The site on this bacterial RNA-binding S4 domain-containing protein posed a problem of mixed chemistry. Arginine and lysine side chains, which are charged and well hydrated, surrounded a small nonpolar patch, and a binder had to accommodate both. All structures and outcomes described here were computed, and none was tested experimentally.

Target sequence: MSMPKTPHVVIISEEPIRLGQFFKLANLAQDGLDAKRVIQQGDVLVNGVLEIRRGRKLGHGDQVKLQDALYLIQLVTNGEIEKG

Starting minibinder, 79 residues: SIESEIKAFFKKVNKKFEKLNKGKKGDGDDDDDAFIRFIKENAKNNKELSKPVKKEILKRIESLLEDDKEEKKKKKKKQ

The predicted pose of the binder on its target:
Amino acid sequence: MSMPKTPHVVIISEEPIRLGQFFKLANLAQDGLDAKRVIQQGDVLVNGVLEIRRGRKLGHGDQVKLQDALYLIQLVTNGEIEKG
Amino acid sequence: SIESEIKAFFKKVNKKFEKLNKGKKGDGDDDDDAFIRFIKENAKNNKELSKPVKKEILKRIESLLEDDKEEKKKKKKKQ
Repeated sequence: MSMPKTPHVVIISEEPIRLGQFFKLANLAQDGLDAKRVIQQGDVLVNGVLEIRRGRKLGHGDQVKLQDALYLIQLVTNGEIEKG
Repeated sequence: SIESEIKAFFKKVNKKFEKLNKGKKGDGDDDDDAFIRFIKENAKNNKELSKPVKKEILKRIESLLEDDKEEKKKKKKKQ
């Protein structure tokens, strides 16, 4: 029995956002670590393709993979309230 | 594997790039372009890379350059 990783859904209120802004939004840059360094060292895939540009534009449905973590970008306009 | 060799190459070259740009500001699009050019030069001039690894690196770099070319083309049309 294995526990598959679930993607982290990252909500954005406007598109596009830059990949560098995404790192700040998702708290992926912590101890003064610049999103620049993480992106430029080749550890980031956008939609399965290597990305080294902080200025890469992201929008709804884009997937960002960092090492073993997967992030799904979702633009939300009026979907905040869900009654289950 | 080829993927792990490619990752090692990017880490090594990024380390060199940071040393050359130590203390400099990291401006957005211009810095991206400078880094892409630096990677391309280092891949072309690296005689130690196997041909399959070098080919894949250059292929990925060209893909990024083509995306940048499309962005500039759109900006030209927005005159």

In the starting model, binder F10, F35, I36, R60 and L64 gathered around target L50 and I52, which lay in a loop. Binder D31 formed salt bridges with target K36 and R54, while binder N14 and E18 met the target helix bearing R37, Q40 and Q41. Each candidate was made from, and compared with, the best design so far, termed the parent.

F35→P, in binder helix 2, was computed to be strongly unfavorable. The phenylalanine had rested against target Q40 and I52, and the candidate could not be placed reliably. Proline offers less nonpolar surface and lacks the backbone NH that a helix uses, so both packing and fold may have suffered.

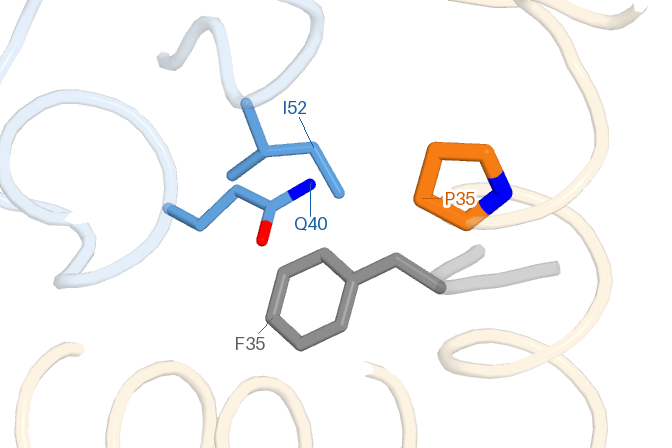
F35→P near target Q40 and I52, with the old side chain in gray, the new one in orange and target residues in blue. Throughout, dashed lines are the polar contacts of just the one model drawn; the text follows the consensus of the predictions, so the two can differ.

D32→S with F35→I, both in helix 2, underperformed severely in silico, leaving the binding mode uncertain. Binder D32 had lain against target R53 and hydrogen-bonded to the backbone of R54 and G55. Serine is shorter and uncharged, and isoleucine lacks the broad ring that had covered target I52; either change could have been responsible.

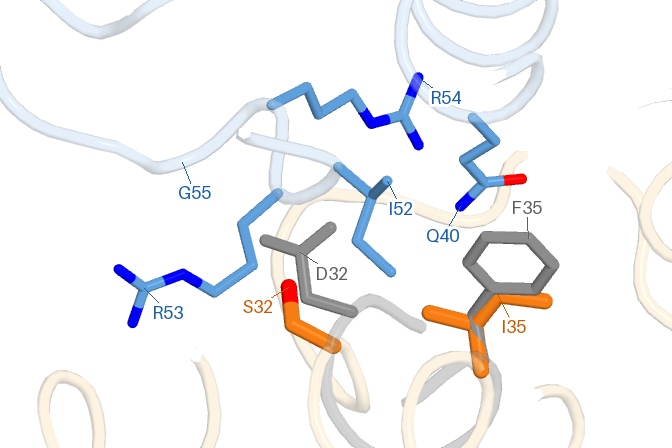
D32→S and F35→I near target Q40, I52, R53, R54 and G55.

Predicted affinity increased with D67→Q in helix 3. A salt bridge to target R53 gave way to a hydrogen bond with R56, and binder K11 came to rest on target Q41. The longer, neutral amide may have suited a region that held acidic E51 as well as arginines. This candidate became the parent.

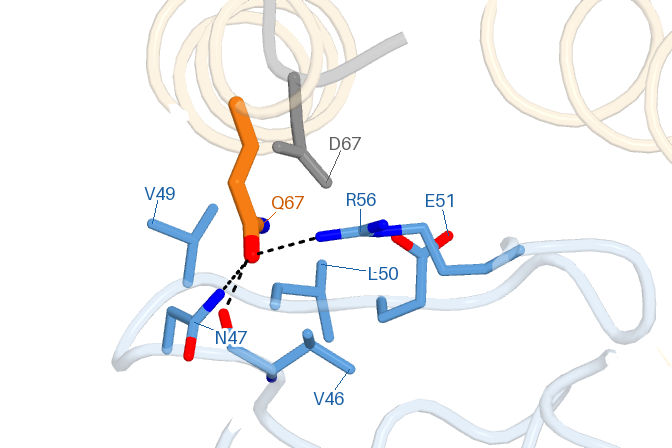
D67→Q near target L50, E51 and R56, with the old binder superposed on the new pose.

K25→E with L64→Y was predicted to be highly deleterious. Binder K25, in a loop, had made no persistent contact, whereas L64 in helix 3 had leaned on target R53. No dependable pose emerged to separate the effect of the charge reversal from that of the bulkier ring.

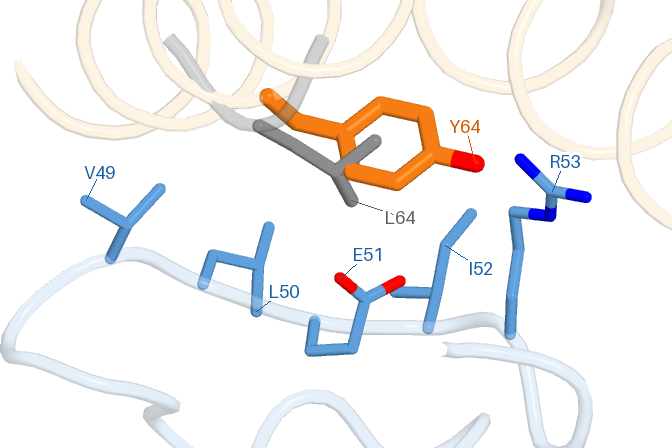
L64→Y near target L50, E51, I52 and R53.

For K25→E alone, the predicted effect was negative. The glutamate touched target L33, where the lysine had lacked a stable partner, but a leucine offers nothing to offset a carboxylate's charge. The loss was smaller than with the preceding pair, suggesting that L64→Y had added to it.

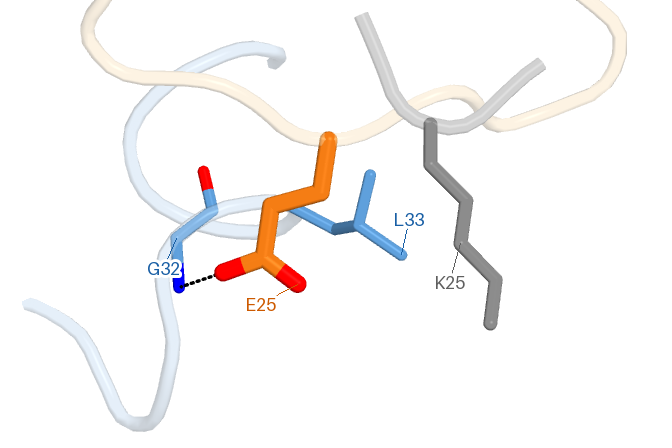
K25→E near target G32 and L33, with the old binder superposed on the new pose.

Combining L64→Y and E71→D in helix 3 sharply decreased predicted affinity. Binder E71 had sat near the like-charged target D62, and aspartate retained that charge. The complex was again poorly defined, and suspicion fell on the recurring tyrosine, which replaced the leucine against target R53.

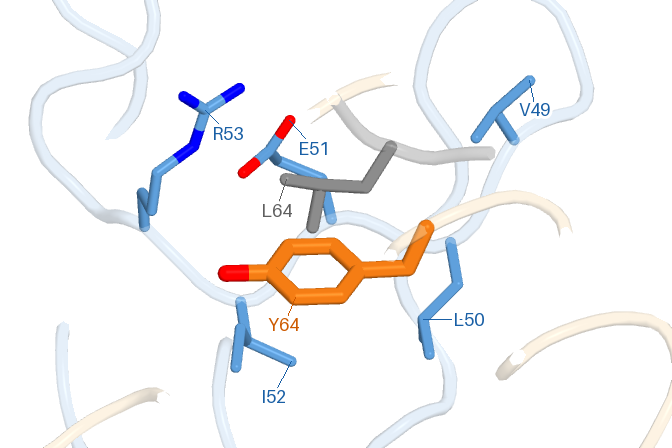
L64→Y beside target L50, E51, I52 and R53.

D32→N with E71→P was computed to be very unfavorable and gave no trustworthy pose. Asparagine kept the size of binder D32 but removed the charge facing the backbone of target R54 and G55. Proline removed an acid near target D62 but could have disrupted helix 3, so the cause remained ambiguous.

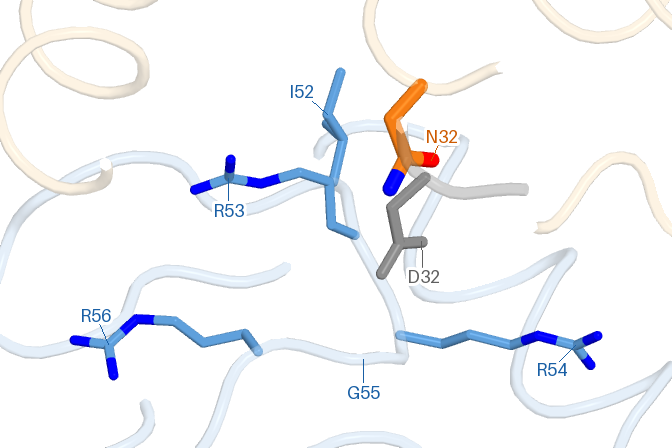
D32→N near target R53, R54 and G55.

Q67→D with D68→T, in helix 3, underperformed the parent in silico. Binder position 67 traded its hydrogen bond to target R56 for the original salt bridge to R53, while position 68 went from a salt bridge to a hydrogen bond with R53. Binder L64 gained a backbone hydrogen bond to target R53, and binder E71 paired with target K57. The result nevertheless agreed with the earlier preference for glutamine at 67, although the threonine was not isolated.

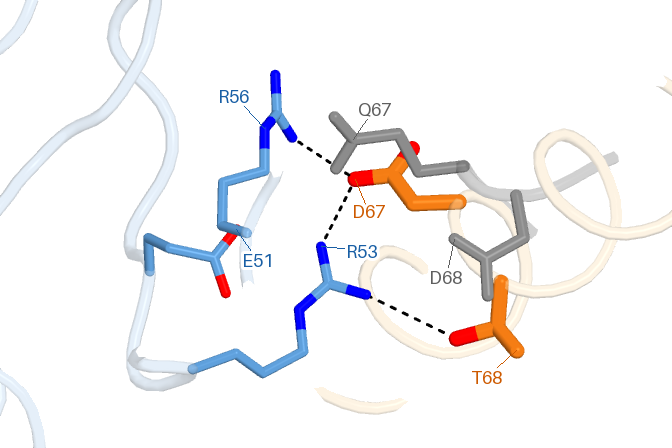
Q67→D and D68→T near target E51, R53 and R56, with the old binder superposed on the new pose.

The predicted effect of E18→W in helix 1 with L65→W in helix 3 was negative. Binder E18 had no lasting contact in this parent, and W18 lay against target K36 and R37. Binder L65 had only grazed target R53, and W65 found no consistent partner. The added packing may not have repaid the loss of an acid near basic residues or the exposure of a large ring.

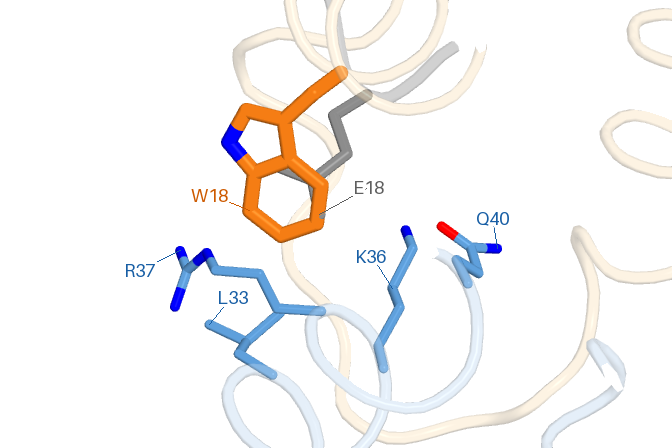
E18→W near target L33, K36, R37 and Q40.

F10→D with E71→D was predicted to be severely deleterious, and the binder's placement became unreliable. F10, in helix 1, had covered target Q41, L50 and I52. Putting a carboxylate against that largely nonpolar surface seemed a likelier cause than shortening the acid near target D62.

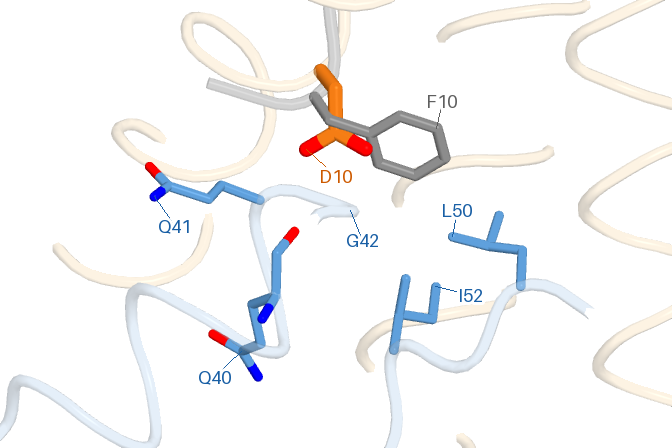
F10→D near target Q41, L50 and I52, with the candidate superposed on the parent's pose.

Q67→E with E71→D was predicted to be essentially neutral. Binder E67 turned the hydrogen bond with target R56 into a salt bridge but lay near target E51, so attraction and repulsion may have cancelled. Binder D71 made no regular contact, and binder I36 lost its packing on target I52. The apparent tolerance of D71 further implicated L64→Y and F10→D in the earlier losses. The parent was retained.

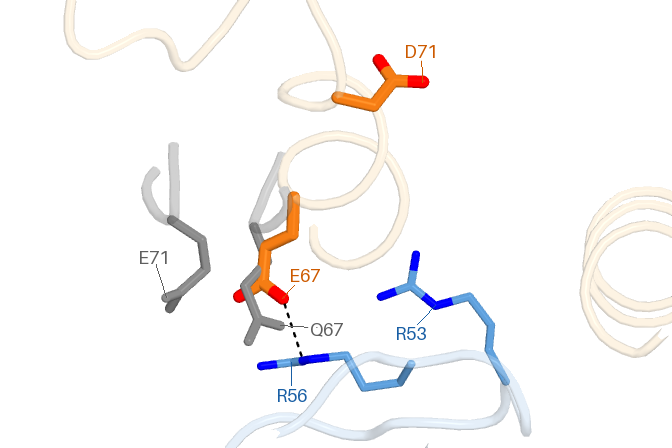
Q67→E and E71→D with target R53 and R56, the old binder superposed on the new pose.

K25→E with R60→L outperformed the parent in silico. The previously unengaged binder position 25 formed a salt bridge with target K36. In helix 3, L60 packed against target L50 as the arginine had, although binder I36 lost contact with target I52. Because K25→E alone had been unfavorable, the gain appeared to require L60, which plausibly matched the nonpolar L50 better than a charged residue did. Both substitutions were carried forward.

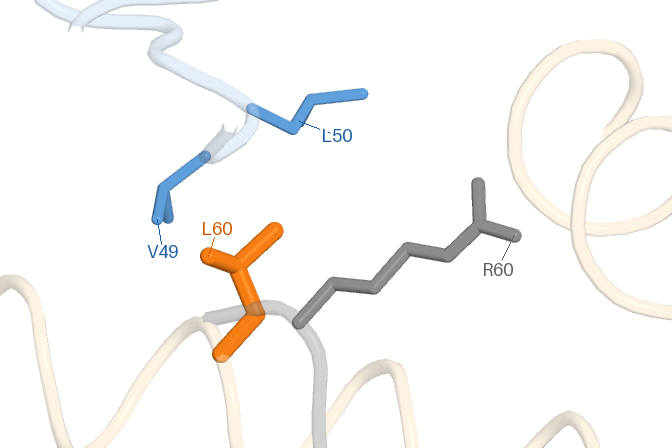
R60→L near target V49 and L50.

Predicted affinity decreased for F17→Y in helix 1 with F35→L. Binder position 17 lost its marginal contact with target Q40, while L35 still touched target Q40 and I52. New contacts from binder G28, D29 and L64 to target R54, G55 and E51, respectively, did not compensate. Leucine may have filled the space less completely than phenylalanine, though the tyrosine could also have contributed.

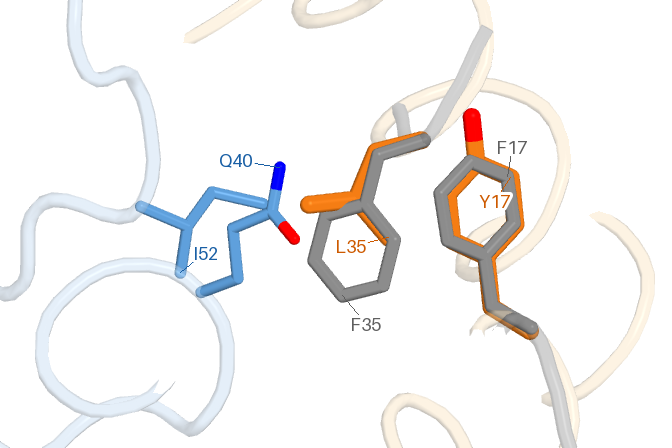
F35→L and F17→Y with target Q40 and I52.

E3→M in helix 1 with D68→N was computed to be favorable. Neither residue at binder position 3 engaged the target steadily. N68 hydrogen-bonded to target R53, which D68 had scarcely reached in this parent. In the binder loop, K24 gained a backbone hydrogen bond to target K36, and E25 settled against target G32 and L33. The amide offered the more direct explanation, but neither substitution was tested alone. Both entered the parent.

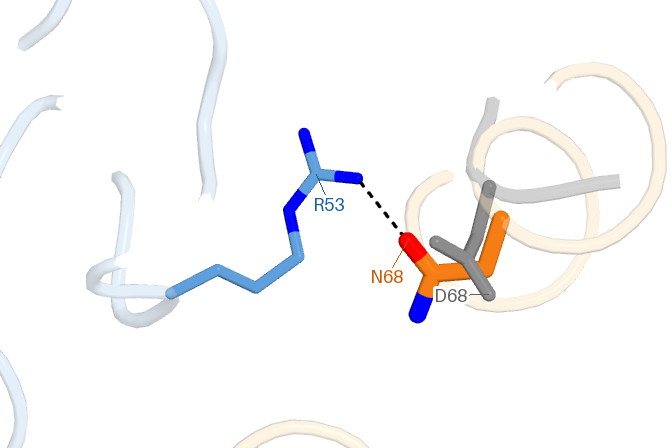
D68→N near target R53.

D32→E was predicted to be deleterious. Glutamate kept the packing on target R53 and the hydrogen bonds to the R54 and G55 backbone. Binder N14 and G26 gained hydrogen bonds to target Q40 and R54, respectively, but binder K24 and E25 lost their backbone hydrogen bonds to target K36, and E25 left target G32. The extra methylene may have shifted the neighboring binder loop.

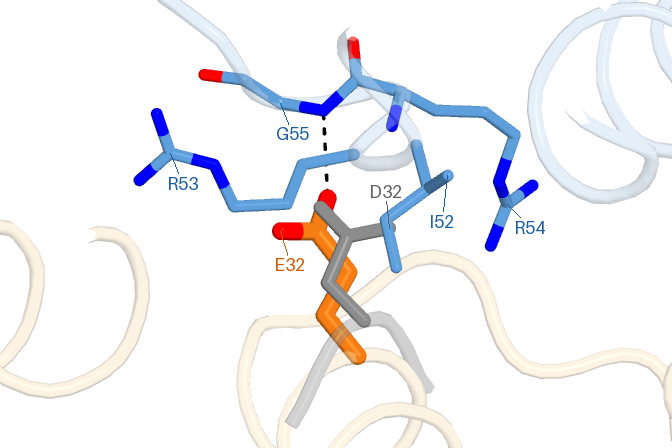
D32→E near target I52, R53, R54 and G55.

F35→R with L64→Y underperformed in silico. Binder R35 retained contact with target Q40 but not I52. Y64 kept the leucine's packing on target I52 and R53, reached E51, and made hydrogen bonds involving L50 and R53, so tyrosine could be accommodated in this setting. Binder E25 gained a salt bridge to target K36, but the loop lost other contacts, and binder E18 lost its salt bridge to target R37. Removing the ring from I52 was a plausible, though unisolated, cause.

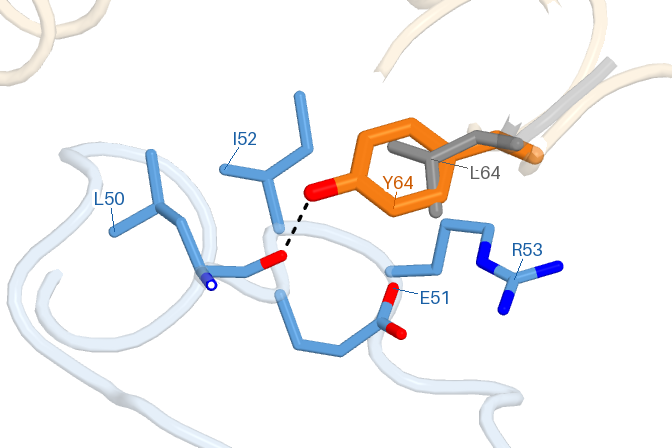
L64→Y among target L50, E51, I52 and R53.

The best design carried E3→M, K25→E, R60→L, D67→Q and D68→N. It far outperformed the starting design in silico, and its interface was predicted with confidence.

Final sequence: SIMSEIKAFFKKVNKKFEKLNKGKEGDGDDDDDAFIRFIKENAKNNKELSKPVKKEILKLIESLLEQNKEEKKKKKKKQ

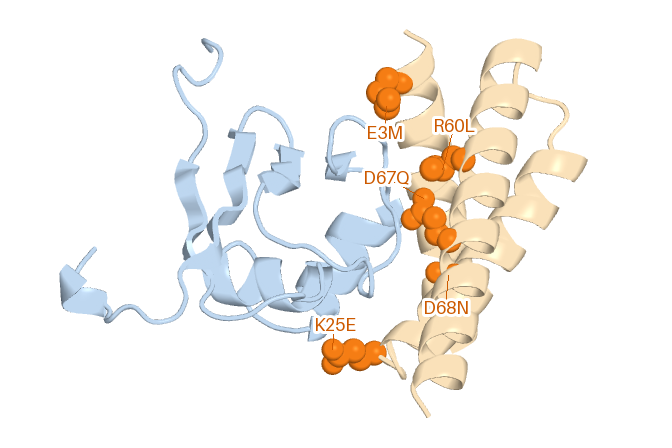
The final complex, with the target in pale blue, the binder in pale orange and side chains that differ from the start as orange spheres.

The predictions favored a nonpolar center over target L50 and I52, supplied by phenylalanines at binder positions 10 and 35 and leucines at 60 and 64. Around it, they favored acids directed at the basic rim: binder E18 to target R37, D29 to R18, and D31 to K36 and R54, with E25 helpful only in the company of L60. Binder position 32 was best served by a short aspartate against the backbone of target R54 and G55. The best design used neutral amides at 67 and 68, both finally hydrogen-bonded to target R53, although glutamate appeared tolerable at 67. The computed results argued against replacing F10, F35 or D32, against aspartate at 67 and, less conclusively, against helical prolines, tyrosine at 64 and peripheral tryptophans. Additional contacts alone did not ensure higher predicted affinity.